# Redesigning an antibody Fv against a HicB antitoxin

Our target was a HicB family antitoxin from a type II toxin-antitoxin system of Brachyspira.

Target sequence: MNKKFFAYIEYDKETDVYVGYIPSIAGAHTQADTLEELYIKLKEVLDLCLEEMDSDEINTIPEFVKIEEIELV

Starting Fv, with heavy chain (HC) and light chain (LC) each numbered sequentially: VH: QVQLQQSGPGLVKPSQTLSLTCGISGDSISSSDYAWNWLRQSPSRGLEWLGRTLVGSGGYNDYAVSMKSRITINPDTSRNQFSLQLNSVTPEDTAVYYCARTRAFFGFFYSTFFSVWGRGTLVTVSS VL: QSVLTQPPSASGTPGQRVTISCSGSSSNIGVGSVNWYQQVPGKPPKLLIYYDNKRPSGVSDRFSGSKSGTSASLAISGLQSEDEADYYCEAKDIILGEQVFGGGTKLTVL

Here is the predicted structure of the unmutated complex.
Amino acid sequence: MNKKFFAYIEYDKETDVYVGYIPSIAGAHTQADTLEELYIKLKEVLDLCLEEMDSDEINTIPEFVKIEEIELV
Amino acid sequence: QVQLQQSGPGLVKPSQTLSLTCGISGDSISSSDYAWNWLRQSPSRGLEWLGRTLVGSGGYNDYAVSMKSRITINPDTSRNQFSLQLNSVTPEDTAVYYCARTRAFFGFFYSTFFSVWGRGTLVTVSS
Amino acid sequence: QSVLTQPPSASGTPGQRVTISCSGSSSNIGVGSVNWYQQVPGKPPKLLIYYDNKRPSGVSDRFSGSKSGTSASLAISGLQSEDEADYYCEAKDIILGEQVFGGGTKLTVL
Repeated sequence: MNKKFFAYIEYDKETDVYVGYIPSIAGAHTQADTLEELYIKLKEVLDLCLEEMDSDEINTIPEFVKIEEIELV
Repeated sequence: QVQLQQSGPGLVKPSQTLSLTCGISGDSISSSDYAWNWLRQSPSRGLEWLGRTLVGSGGYNDYAVSMKSRITINPDTSRNQFSLQLNSVTPEDTAVYYCARTRAFFGFFYSTFFSVWGRGTLVTVSS
Repeated sequence: QSVLTQPPSASGTPGQRVTISCSGSSSNIGVGSVNWYQQVPGKPPKLLIYYDNKRPSGVSDRFSGSKSGTSASLAISGLQSEDEADYYCEAKDIILGEQVFGGGTKLTVL
């Protein structure tokens, strides 16, 4: 598979971990103590999610277009 | 301090609707930081997650597959509470019912742990 | 049948170390995190361990968690009589899209 996926990542001050999810894949999220660890775990979750999808489901994955900053004066 | 106060009848007849309410103090149900859950516990099946609501923009409800046909969770932002309705109950629905809070992330997701719990409400389904 | 498998009981004597196992699958424990709850009779469950091995504020460092493969373990060192309770493991199953629990382990302190 030659698809690329994007993760959205935040730091959670309550639990002192990084939290990430892949917006195009429902249920693909995890957490880790470091960004390096988070990347590894996100890839594992993504691989499992894709393994459970058929070709029709994979073809419905939204295409990434843009991230845009919205300024409210 | 966040606290959850449960209320509702403890006895329900078979085929009727089980209805419970969980009030929230020390936090807002409208917060995008948290999701609000119902669980139950019985001797035969142990702990079961039933579903959750996240009020955030647009709202989001998520239900256990086994419960989808009978369950509704409704937030009430004006009263800072959320409800459980379970239709067509049988004696197998006899359990202690809990409400609980999880962390929500990105406005759509939540943590996998239940950090705050209500005290529980025993609901008996019996003729 | 619970999705996660725990022994129904465990026991130990005061001062000793006890472990409670939790067995799952690749879609829950394998890719995810395990949480543990302690339940004293008549009370709601209480969060004991989250994200495999982290302790909430106020939980003794006698409690520790670990995960390997599709299995997890809760360890209680320096066993005390007040540790007598039911213990539950929990994880999210990413294929079911649900939080899943073990059947619980009743810990007896002899």

Every structure, and every verdict on whether binding rose, fell or held, was computed rather than measured.

## LC S33G and LC I94V

For this binder, LC S33G with LC I94V was predicted to be binding-neutral. In CDR-L1, the serine had hydrogen-bonded to target Q31, which glycine only grazed. In CDR-L3, position 94 traded target L48 for V45. Meanwhile, LC V31 gained a backbone hydrogen bond to target T30, so gains may have offset losses. The starting design remained the running best.

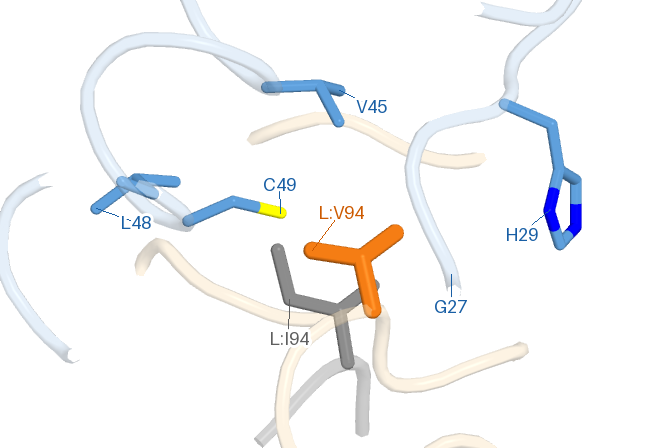
LC I94V near target V45 and L48, with the old side chain gray, the new one orange and target residues blue. In every panel, a dashed line is a polar contact in that particular model; the discussion ignores those that don't recur across predictions.

## LC K92E

The LC K92E mutant gained predicted affinity and became the running best. This CDR-L3 lysine had hydrogen-bonded to target H29, and glutamate both bonded to the histidine and packed against it. Histidine can donate a hydrogen bond and carry positive charge, so an acid was plausibly the better partner.

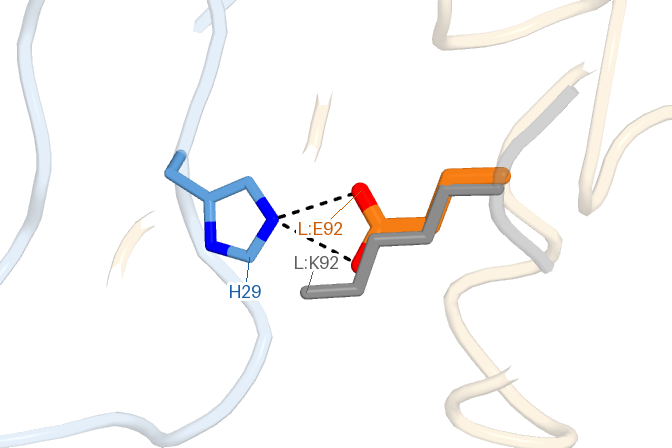
LC K92E beside target H29.

## HC F109G and LC I94V

With HC F109G and LC I94V, the modelled grip was tighter than before, and both substitutions were carried forward. The CDR-H3 phenylalanine had covered target V19, H29 and T30, whereas glycine made no lasting contact. LC position 94 kept target V45 and exchanged L48 for G27.

How could losing a ring help? In the resulting model, neighbouring HC Y110 occupied that same patch, so perhaps glycine let the loop settle better. Still, we could not credit either substitution alone.

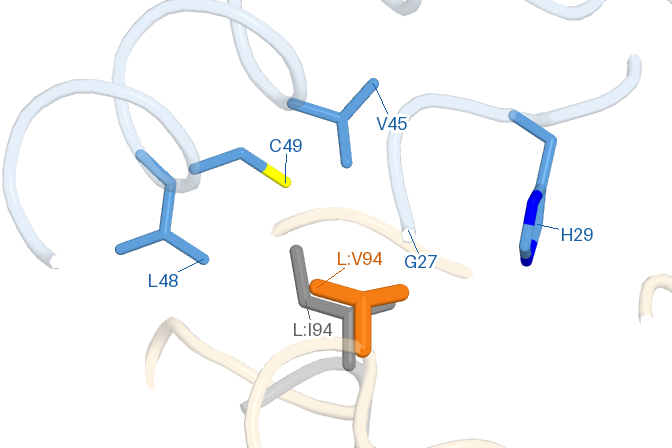
LC I94V among target G27, V45 and L48.

## HC F113L

The binder was next altered by HC F113L, and its computed grip stayed about as it was. This CDR-H3 phenylalanine had rested on target T15, which leucine scarcely reached. Either that contact mattered little, or a new hydrogen bond from HC Y110 to target Q31 compensated. The running best kept phenylalanine.

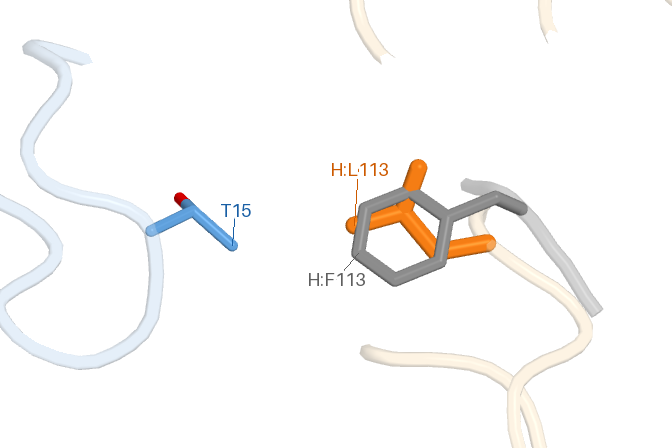
HC F113L beside target T15.

## HC Y110W

Against the running best, HC Y110W roughly tied on predicted affinity and was not kept. Tryptophan lay against target V19, H29 and T30 just as tyrosine had, suggesting that either aromatic ring could serve this part of CDR-H3.

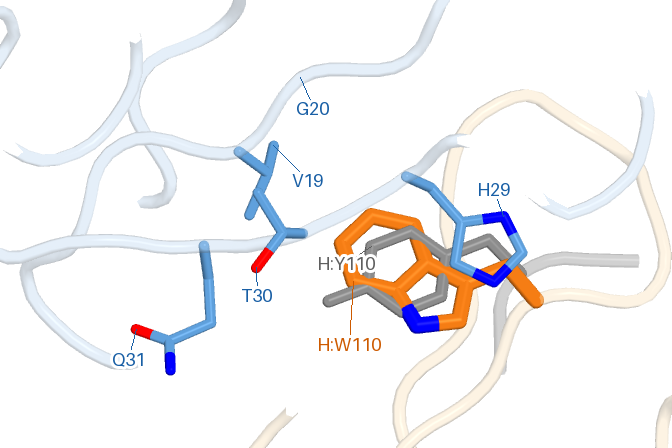
HC Y110W with target V19, H29 and T30.

## LC S33D and LC Y50D

With LC S33D and LC Y50D, predicted binding deteriorated sharply, and the pair was dropped. The serine had hydrogen-bonded to target Q31, and the framework tyrosine had leaned on target T15. The mutant could not be placed reliably on the target, so we had no new contacts to explain the loss.

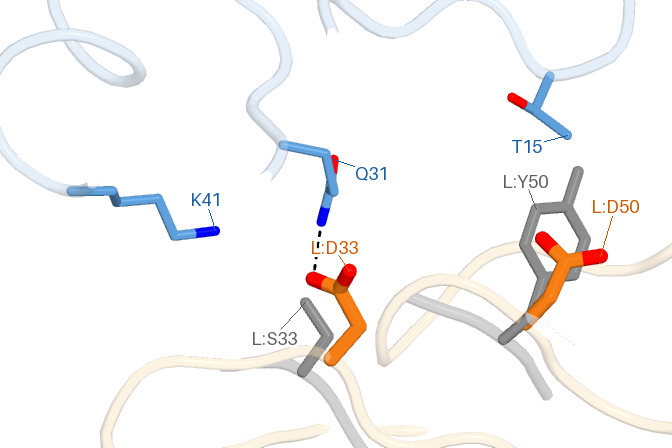
LC S33D and LC Y50D with target T15, Q31 and K41.

## HC F105R and HC F106L

Together, HC F105R and HC F106L in CDR-H3 were predicted to hinder binding greatly, and neither was kept. Arginine preserved the contacts with target D12 and V19 and added salt bridges to target E10 and D12. Leucine still touched target Y8, E10, V19, G20 and Y21, although HC Y110 lost target T30.

So the extra salt bridges were not enough. Flat rings may have fitted these strands better, but the two substitutions were not tested separately.

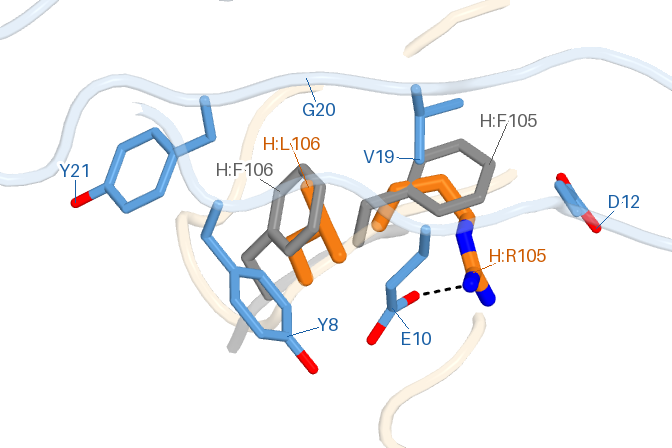
HC F105R and HC F106L with target Y8, E10, D12, V19 and Y21.

## HC F105I and LC V31T

The mutant carrying HC F105I and LC V31T lost much of its predicted affinity and was set aside. Isoleucine held target V19 but let go of D12. In CDR-L1, threonine kept target V45 and gained a backbone hydrogen bond to T30, but lost L48. LC V94 also slipped off target V45. Thinner packing on the strands, the helix or both was a likely cause.

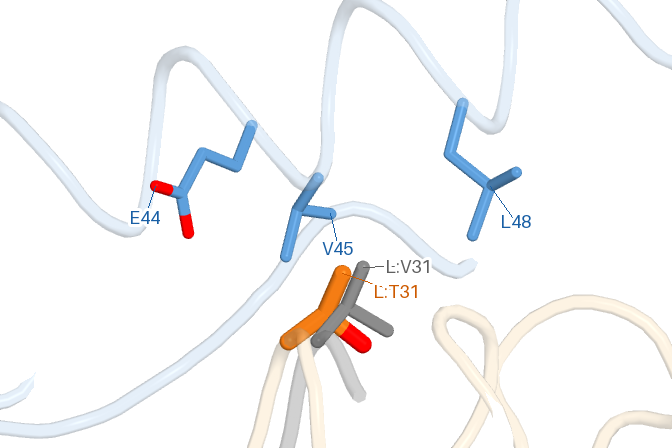
LC V31T facing target E44, V45 and L48.

## HC Y110N

The HC Y110N mutant's modelled grip was far looser than before, so tyrosine stayed. Asparagine touched and hydrogen-bonded to target H29 but abandoned V19 and T30. Recall that tryptophan had been tolerated: this patch apparently needed a broad ring more than another hydrogen bond.

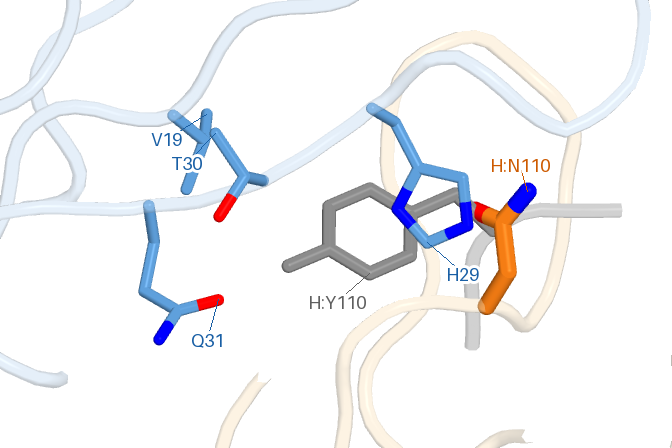
HC Y110N with target V19, H29 and T30.

## HC L54G

The binder was altered by HC L54G, which left its predicted grip essentially unchanged. Neither residue at this CDR-H2 position engaged the target steadily, which probably explained the indifference. The substitution was not adopted.

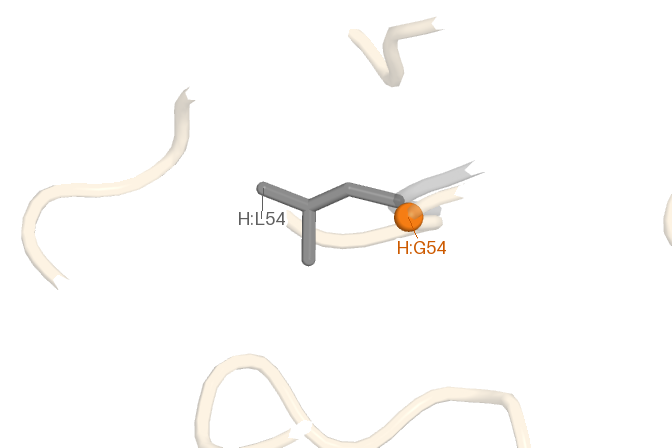
HC L54G, with no target residue close enough to be drawn.

## LC K54V and LC E92A

Against the running best, LC K54V with LC E92A lost heavily on computed affinity and was discarded. Valine removed the CDR-L2 salt bridge to target D33, while alanine gave up the hydrogen bond to target H29 and hardly met that residue. Two polar links vanished at once, so we could not apportion the damage.

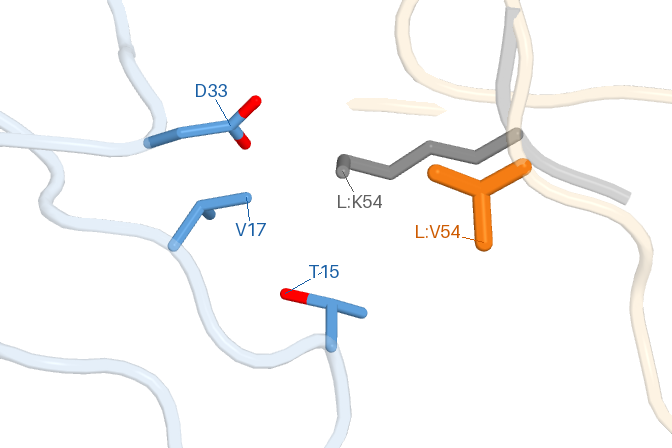
LC K54V near target T15, V17 and D33.

## LC E92L

With LC E92L alone, predicted binding fell far below that of the running best, and glutamate stayed. Leucine still pressed against target H29 but could not hydrogen-bond to it. Packing alone seemed insufficient for this histidine.

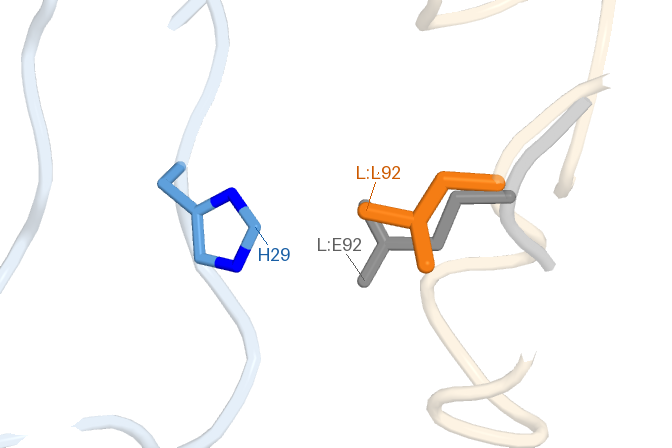
LC E92L beside target H29.

## LC Y51I

For this binder, LC Y51I was computed to be about neutral and was not retained. Isoleucine covered target T15, V17 and Q31 as the CDR-L2 tyrosine had, so the ring appeared dispensable. New hydrogen bonds elsewhere, to target T30, Q31 and K41, brought no clear net gain.

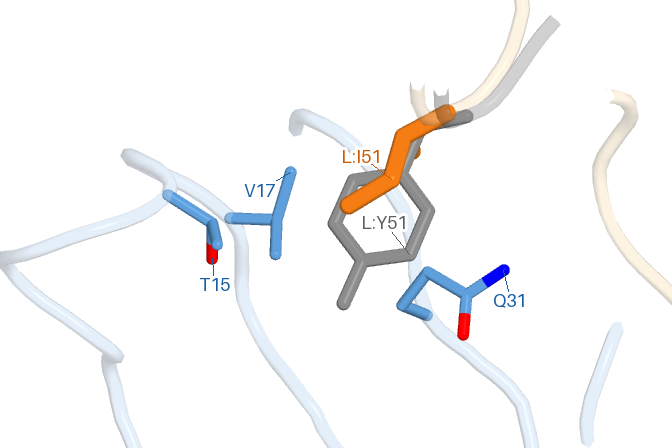
LC Y51I with target T15, V17 and Q31.

## LC S33D

The LC S33D mutant roughly kept the predicted affinity of the running best, without replacing it. Aspartate preserved the hydrogen bond to target Q31, packed against it and added a salt bridge to target K41. The cost of stripping water from those charges may have cancelled the benefit. The earlier loss with LC S33D and LC Y50D therefore probably arose from LC Y50D, or from the combination.

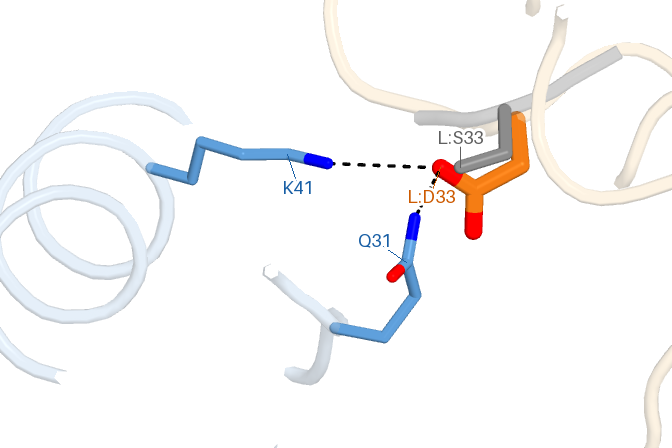
LC S33D with target Q31 and K41.

## HC R103Q and LC E92D

With HC R103Q and LC E92D, the modelled grip was much looser, and neither was kept. The CDR-H3 arginine had formed salt bridges to target D12 and E14, whereas glutamine managed only a hydrogen bond to E14. The shorter aspartate still bonded to target H29 but no longer packed against it, and LC V94 lost target G27 and V45. Lost charge pairing, lost reach or both could have been responsible.

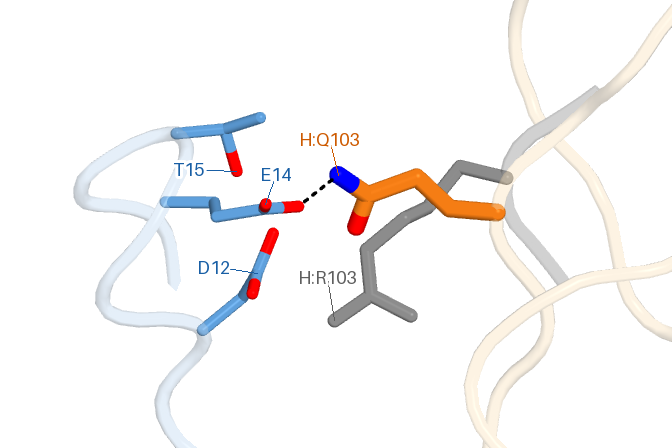
HC R103Q with target D12, E14 and T15.

## The final design: HC F109G, LC K92E and LC I94V

The overall best carried these three substitutions. It had a confidently modelled interface and was predicted to bind far better than the starting design.

Final sequence: VH: QVQLQQSGPGLVKPSQTLSLTCGISGDSISSSDYAWNWLRQSPSRGLEWLGRTLVGSGGYNDYAVSMKSRITINPDTSRNQFSLQLNSVTPEDTAVYYCARTRAFFGFGYSTFFSVWGRGTLVTVSS VL: QSVLTQPPSASGTPGQRVTISCSGSSSNIGVGSVNWYQQVPGKPPKLLIYYDNKRPSGVSDRFSGSKSGTSASLAISGLQSEDEADYYCEAEDVILGEQVFGGGTKLTVL

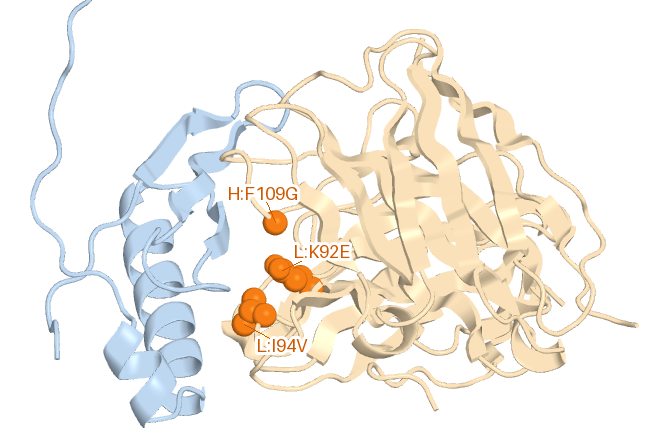
The whole final complex, with the target pale blue, the binder pale orange and side chains that differ from the start as orange spheres.

So what did this target want? Across its strands, the predictions favored aromatic CDR-H3 side chains: tyrosine or tryptophan at HC 110 and, on evidence from paired substitutions, phenylalanines at HC 105 and 106. Opposite target H29, they favored glutamate at LC 92, which offered both a hydrogen bond and packing. Glycine at HC 109 was favored together with valine at LC 94, which joined LC V31 and LC I95 in laying aliphatic side chains against the target's helix.

The predictions also supported keeping HC R103 against target D12 and E14, LC K54 against target D33, and LC Y50 against target T15, although each was changed only in a pair. They argued most clearly against a small polar residue at HC 110 or a purely hydrophobic one at LC 92, and they gave no reason to expect that adding a salt bridge would by itself improve binding.